The target is a molybdopterin dinucleotide-binding domain-containing protein from the Asgard group of archaea. Its binding site combines a largely hydrophobic helical surface with a long, glycine-rich loop and a few charged side chains.

Target sequence: MVTIMSEPIDVLEVILTTGRTIEQGITLAGIKISEEAREATGVCFMDPRDMDKLRLVANQNIEVRTTVGKIVVQAKESKDAPHEGIIFIPLGIYANWIIPTGKAGIGVPRFKGVKATIRKTKKSVPKVEDLIAKLLVVKNKEK

The starting design is a helical minibinder of 92 residues: SRLERLSFKILETMPDVDQLVDAILRVYRIMSDAKSAEDIQKNLKEWIEEVMGGDPRAKEILEALKTPEMWAMMAQIILDNAISAYKKRVGW

Predicted starting complex, target first:
Amino acid sequence: MVTIMSEPIDVLEVILTTGRTIEQGITLAGIKISEEAREATGVCFMDPRDMDKLRLVANQNIEVRTTVGKIVVQAKESKDAPHEGIIFIPLGIYANWIIPTGKAGIGVPRFKGVKATIRKTKKSVPKVEDLIAKLLVVKNKEK
Amino acid sequence: SRLERLSFKILETMPDVDQLVDAILRVYRIMSDAKSAEDIQKNLKEWIEEVMGGDPRAKEILEALKTPEMWAMMAQIILDNAISAYKKRVGW
């Protein structure tokens, strides 16, 4: 069977997963010390074949969209391939931004995966401070 | 994990949304201003002592965190879990 690579796709359907790793823990300990450490959670690890479908190279930005929102993160090649159709965003504010809360089978600490779409974007990865500020504007709904 | 369970013991002392907001802002600032894991250890320890106000569970938490790296990991866990609790509380 011959794979034809002349027709890239604009939108990839995936399952979004999240979690902590030993390496994420080491990187978070040094977050303030280096720019690479600061970017540790604003990234998305993808199977190289999924990246090829989008004509995406490492360090390019993607928009990941779920039923609850969208977020821009930087694509990275996964070292744990193969896992076509599955992406991983490290646990943190970027993943929390787009993962639904509290539903059975989906959510924290039950990050089993949620449906998402990915598209390439020229938009910048938002700063954590800006995300926190936006999050906290909603605080008075419980009154 | 054990660190995650300890983070919930801290967050249990914060029933109000305003306390969660303060926790999110303070822990984020501790992490973003830190120049080392030792900075996080110092400032997060002070914050836990401040918010728990002599609660005997504070000693258990402080004794479980052996290294500056564990303190840095705890800061991230607290921040993530405080954000999740806040989202649930406000219906986000």
């Amino acid at each position: 069977m011959v794979t034809i690579m002349s027709e890239p796709i604009d939108v990839l359907e995936v399952i979004l997963t999240t979690g902590r790793t030993i390496e994420q823990g080491i990187t978070l300990a040094g977050i303030k010390i280096s720019e690479e450490a600061r970017e540790a959670t604003g990234v998305c690890f993808m199977d190289p074949r999924d990246m090829d479908k989008l004509r995406l190279v490492a360090n390019q930005n993607i928009e990941v969209r779920t039923t609850v929102g969208k977020i821009v993160v930087q694509a990275k090649e996964s070292k744990d391939a193969p896992h076509e159709g599955i992406i991983f965003i490290p646990l943190g504010i970027y993943a929390n931004w787009i993962i639904p809360t509290g539903k059975a089978g989906i959510g924290v600490p039950r990050f089993k995966g949620v449906k998402a779409t990915i598209r390439k974007t020229k938009k910048s990865v938002p700063k954590v401070e800006d995300l926190i500020a936006k999050l906290l504007v909603v605080k008075n709904k419980e009154k | 994990s054990r660190l995650e369970r300890l983070s919930f013991k801290i967050l249990e002392t914060m029933p109000d949304v305003d306390q969660l907001v303060d926790a999110i802002l303070r822990v984020y600032r501790i992490m973003s201003d830190a120049k080392s894991a030792e900075d996080i250890q110092k400032n997060l320890k002070e914050w836990i002592e401040e918010v728990m106000g002599g609660d005997p569970r504070a000693k258990e938490i402080l004794e479980a965190l052996k290294t500056p790296e564990m303190w840095a990991m705890m800061a991230q866990i607290i921040l993530d879990n405080a954000i999740s609790a806040y989202k649930k509380r406000v219906g986000w």

All structures and binding effects described here come from computation, not measurement. Each mutant carries one or more swaps in the binder and is compared with the reference, the best design so far.

What is the net effect on binding when the starting design takes the swap K87R? No net effect is predicted. In binder helix 5, Lys87 hydrogen-bonds to the backbone of target Asn96 and rests against Thr101 and Leu135. Arginine keeps these contacts and also reaches the backbone of target Ile99, but the pose shifts and the added bond brings no evident advantage. Lysine stays.

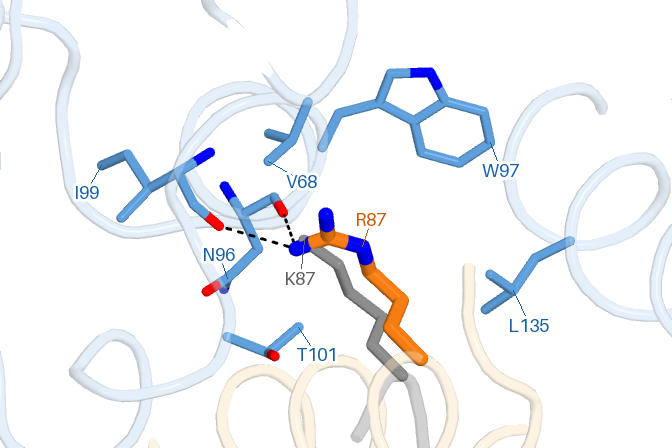
K87R near target Asn96, Ile99, Thr101 and Leu135, with the old side chain gray, the new one orange and target residues blue. Here and below, any dashes link polar atoms that lie close in one sampled model; some don't hold up in repeat predictions, and the text doesn't count them.

Is Y28W predicted to strengthen or weaken binding? Neither; predicted binding stays about the same. Tyr28, in binder helix 2, lies against target Val128, Glu129 and Ile132. Tryptophan keeps both hydrophobic partners and trades Glu129 for target Ser34, suggesting that either aromatic ring can cover this patch. The reference keeps tyrosine.

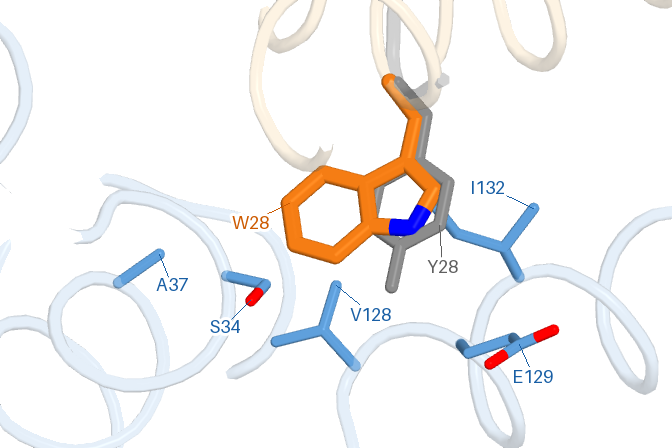
Y28W beside target Ser34, Val128, Glu129 and Ile132.

Is D33A a swap you would regret ordering? Not really; modelled binding is essentially unchanged. Neither aspartate nor alanine at this helix 2 position makes a lasting contact with the target, which probably explains why the charge is dispensable. The swap is not retained.

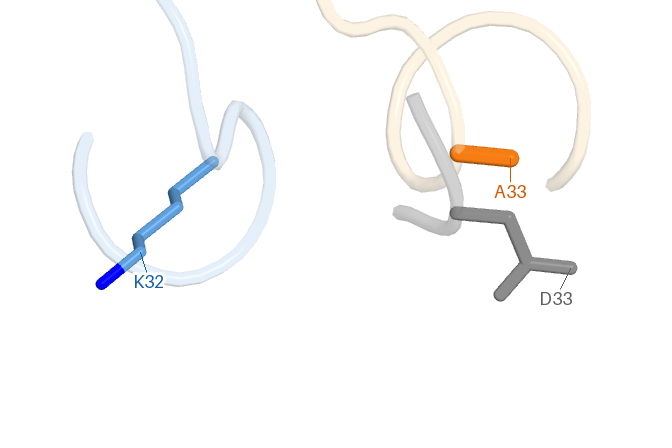
D33A shown with target Lys32.

Should the L25F mutant be considered a downgrade from the reference? Yes, a predicted downgrade. Leu25 in binder helix 2 meets target Leu136, whereas the mutant cannot be placed reliably on the target. Phenylalanine is also hydrophobic, so its larger, rigid ring may simply fit poorly here. Leucine stays.

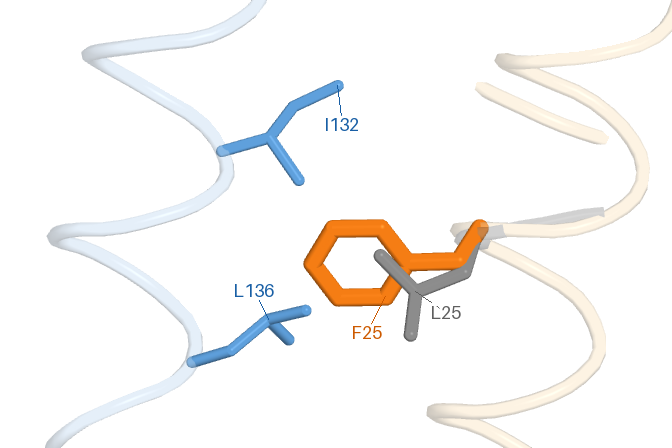
L25F laid onto the reference pose, beside target Ile132 and Leu136.

What is the net effect of S32K+S84M? A net gain in predicted binding. In binder helix 2, Ser32 has no steady partner, while Lys32 forms a salt bridge with target Glu129. In helix 5, Met84 gives up serine's hydrogen bond to target Asn96 and instead nestles against Asn96, Ile99 and Thr101. Binder Tyr86 loses its bond to the backbone of target Leu136. The charge pair, the broader packing or both could account for the gain. This mutant becomes the reference.

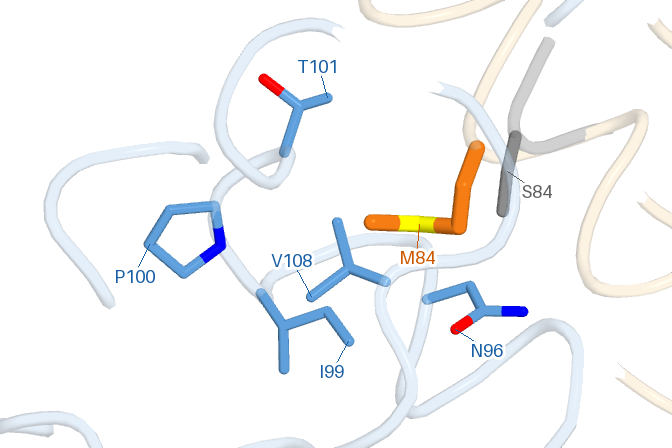
S84M among target Asn96, Ile99, Thr101 and Val108.

Is R89V expected to strengthen or weaken binding? Neither; the prediction hardly moves. Position 89 in binder helix 5 has no stable target contact as arginine or as valine. Elsewhere, binder Ala72 picks up a contact with target Leu28, without apparent benefit. Arginine is kept.

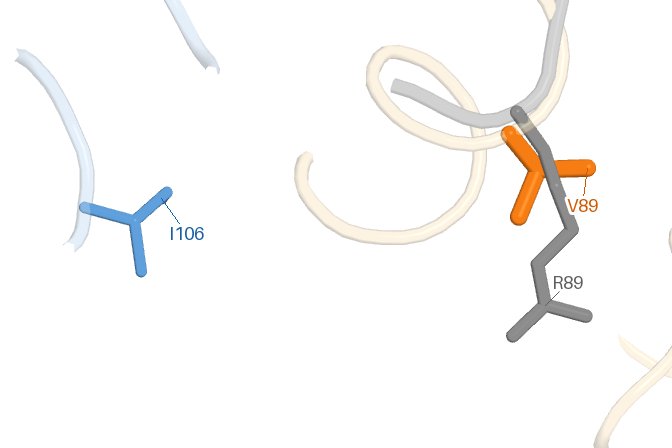
R89V shown with target Ile106.

Would you regret ordering D80Y? Probably; predicted binding gets far worse. Asp80 in binder helix 5 forms a salt bridge with target Arg20. Tyrosine removes the negative charge and adds a bulky ring, and no dependable binding arrangement emerges. Lost charge pairing, crowding or both could be responsible. Aspartate stays.

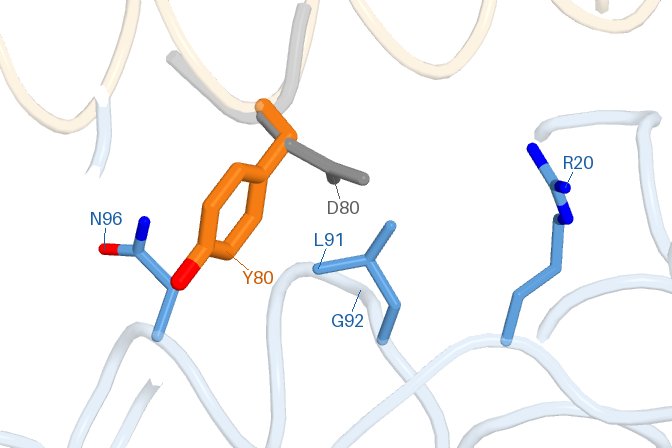
D80Y near target Arg20, Leu91, Gly92 and Asn96.

Does D18L+I77K count as a downgrade? Yes, a large one by computation, with no trustworthy pose. In the reference, Asp18 of helix 2 pairs with target Lys139, and Ile77 of helix 5 grazes target Arg20. Leucine cannot form that salt bridge, and lysine would bring a positive charge close to the arginine. Either swap could do the damage, and neither is kept.

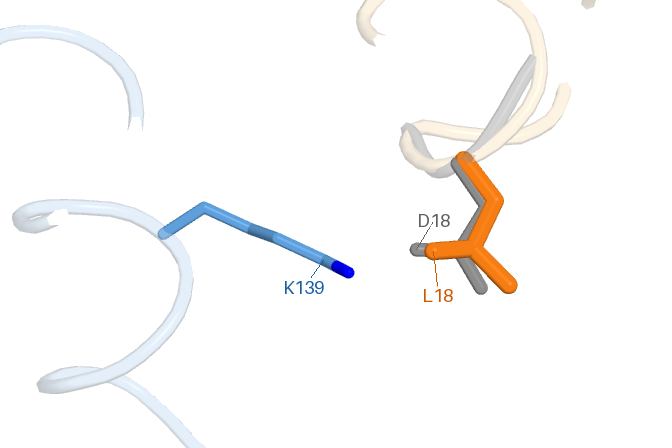
D18L laid onto the reference pose, beside target Lys139.

What happens to binding overall with Y28K? A large net loss is predicted. Binder Tyr28 covers target Val128, Glu129 and Ile132, and in this reference also hydrogen-bonds to Glu129. Lysine could in principle pair with that glutamate, yet the mutant has no well-defined placement. Since tryptophan is tolerated, a broad aromatic face seems to be what matters. Tyrosine stays.

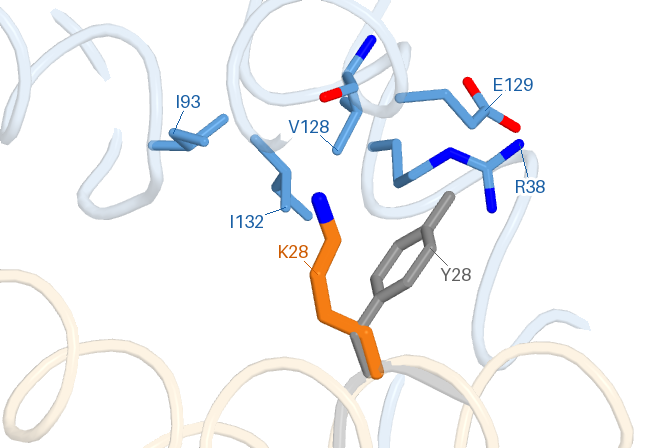
Y28K laid onto the reference pose, near target Val128, Glu129 and Ile132.

Is M31L+K87I predicted to strengthen or weaken binding? It is predicted to weaken it greatly, leaving the pose uncertain. Met31 in binder helix 2 only brushes target Ile33, while binder Lys87 now bonds to the backbones of target Asn96 and Ile99 and touches Thr101. An isoleucine side chain cannot donate those hydrogen bonds, which makes K87I the likelier cause, though neither swap is tested alone. Both are dropped.

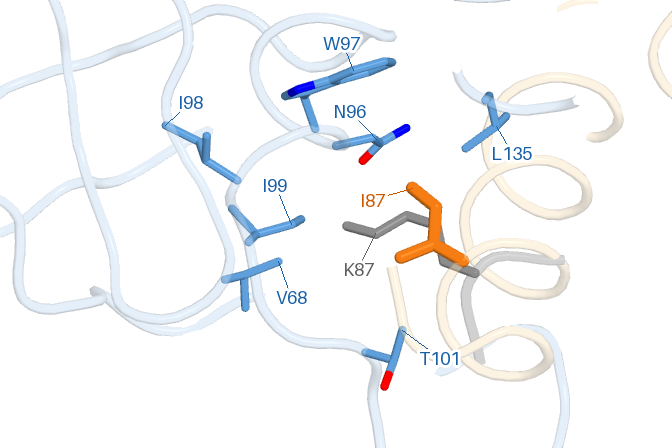
K87I laid onto the reference pose, near target Asn96, Ile99 and Thr101.

Would ordering F8Y be cause for regret? No, it improves predicted binding. In binder helix 1, Phe8 contacts Ile106 and Gly107 of the target loop, whereas Tyr8 contacts Ile106 and Val108. Binder Lys88 also gains a hydrogen bond to the backbone of target Gly105. The new hydroxyl has no evident bonding partner on the target, so the benefit may come from better seating against the loop. F8Y joins the reference.

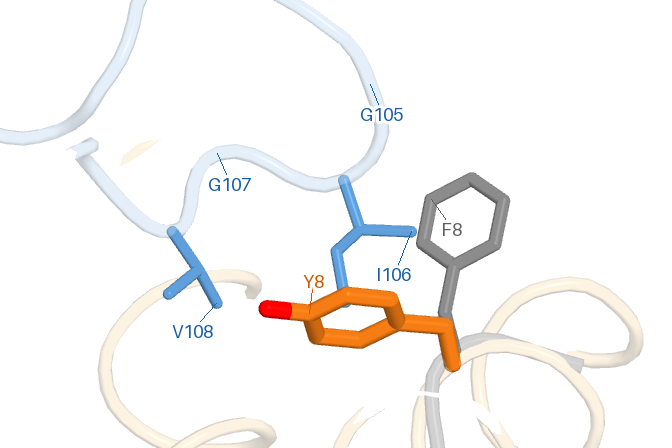
F8Y against target Gly105, Ile106, Gly107 and Val108.

Should V21A+I24F be seen as a step down? Yes, a step down in modelled binding. In binder helix 2, Ala21 keeps valine's contact with target Leu136 but loses Lys139. Where Ile24 only skims target Ile132 and Leu135, Phe24 presses against Ile93, Val128 and Ile132.

The pose shifts as well. Binder Asp18 gains target Leu136, binder Asp80 bonds to target Asn96, and binder Leu25 moves from target Leu136 to Ile132. Meanwhile, binder Tyr28 and Met84 lose target Ile132 and Val108, respectively. The rearrangement may cost more than the new ring provides, although the two swaps cannot be judged separately. The reference stands.

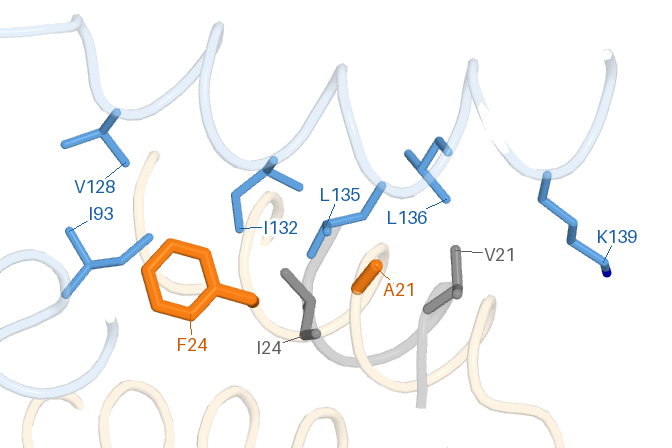
V21A+I24F with target Ile93, Val128, Ile132, Leu136 and Lys139.

What is the net effect of giving the reference I77Y? A net loss in computed binding. Tyrosine lies more fully against target Arg20 than isoleucine does, binder Tyr28 bonds to target Glu129, and binder Val90 reaches target Lys139. However, binder Lys88 loses its bond to the backbone of target Gly105. That loss may matter, but the contacts do not clearly explain the result. Isoleucine stays.

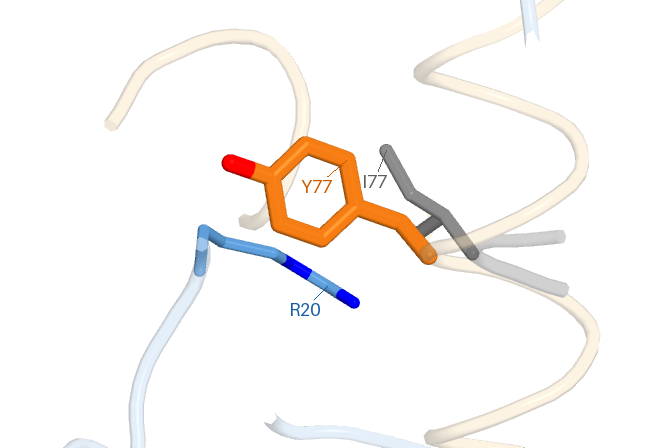
I77Y beside target Arg20.

Should S36N strengthen or weaken binding? Neither; binding is expected to stay much the same. Ser36 sits in a binder loop and lightly touches target Ile31 and Ile33, while asparagine just reaches Ile31. Such glancing contacts between polar and hydrophobic side chains probably contribute little. Serine is kept.

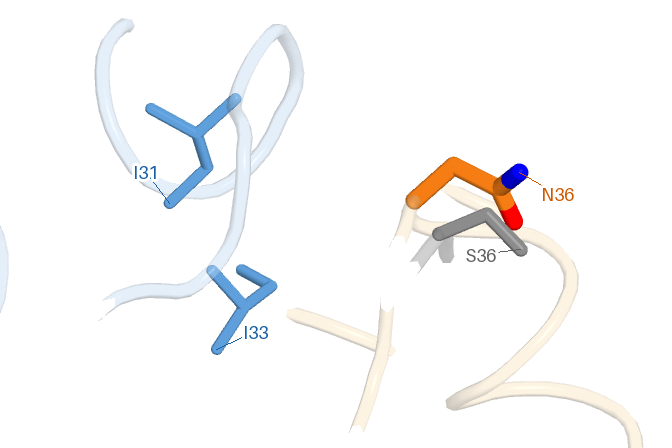
S36N near target Ile31 and Ile33.

Is L79F an order you would come to regret? No, modelled binding improves. Leu79 in binder helix 5 has no consistent target contact, but phenylalanine reaches target Ile93 and Ile132, plausibly filling a hydrophobic gap that leucine leaves open. Binder Tyr28 also regains its hydrogen bond to target Glu129. This mutant becomes the reference.

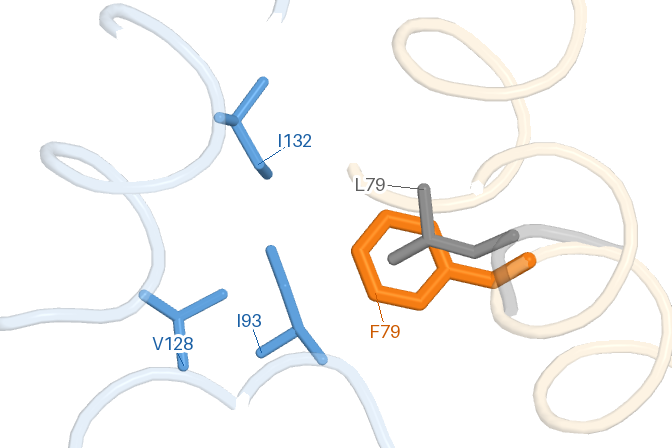
L79F among target Ile93, Val128 and Ile132.

Is Y8K a downgrade from the reference? Yes, a large predicted downgrade. Binder Tyr8 leans on target Ile106 and Val108, whereas lysine scarcely reaches Ile106. Other contacts go too: binder Asn81 with target Val108, binder Lys87 with target Thr101, and the bond from binder Lys88 to target Gly105. The ring therefore appears to support a wider stretch of the interface along the loop. Tyrosine stays.

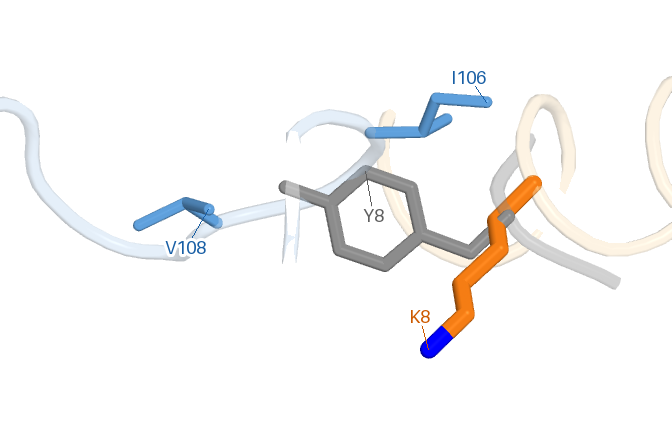
Y8K beside target Ile106 and Val108.

The best design overall carries F8Y+S32K+L79F+S84M. It has a confidently modelled interface and is predicted to bind far better than the start.

Its sequence is: SRLERLSYKILETMPDVDQLVDAILRVYRIMKDAKSAEDIQKNLKEWIEEVMGGDPRAKEILEALKTPEMWAMMAQIIFDNAIMAYKKRVGW

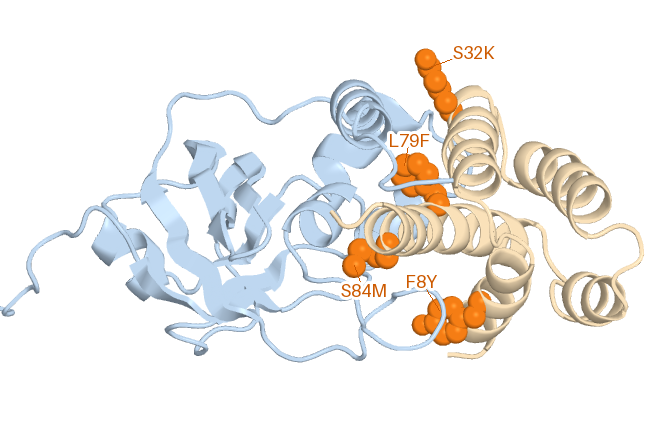
The whole final complex, with the target pale blue, the binder pale orange and side chains that differ from the start as orange spheres.

Against the target's helices, the predictions favor closely fitted hydrophobic side chains. Binder Phe79 and an aromatic residue at position 28 cover target Ile93, Val128 and Ile132, while binder Val21, Leu25, Ile83, Tyr86 and Trp92 gather around target Leu135 and Leu136. Along the target's long loop, they favor tyrosine at binder position 8 and long hydrogen-bond donors that reach the backbone, such as Lys88 and either lysine or arginine at 87. Binder Met84, on that loop, and Lys32, opposite target Glu129, are favored as a pair. Binder Asp80 supplies a negative charge for target Arg20.

The predictions argue against lysine in place of the rings at binder positions 8 and 28, phenylalanine at 25, and tyrosine at 77 or 80. They also disfavor the combinations D18L+I77K, M31L+K87I and V21A+I24F, while the swaps at 33, 36 and 89 make little difference. Added bulk appears most useful where it reaches open hydrophobic surface and leaves the neighboring contacts intact.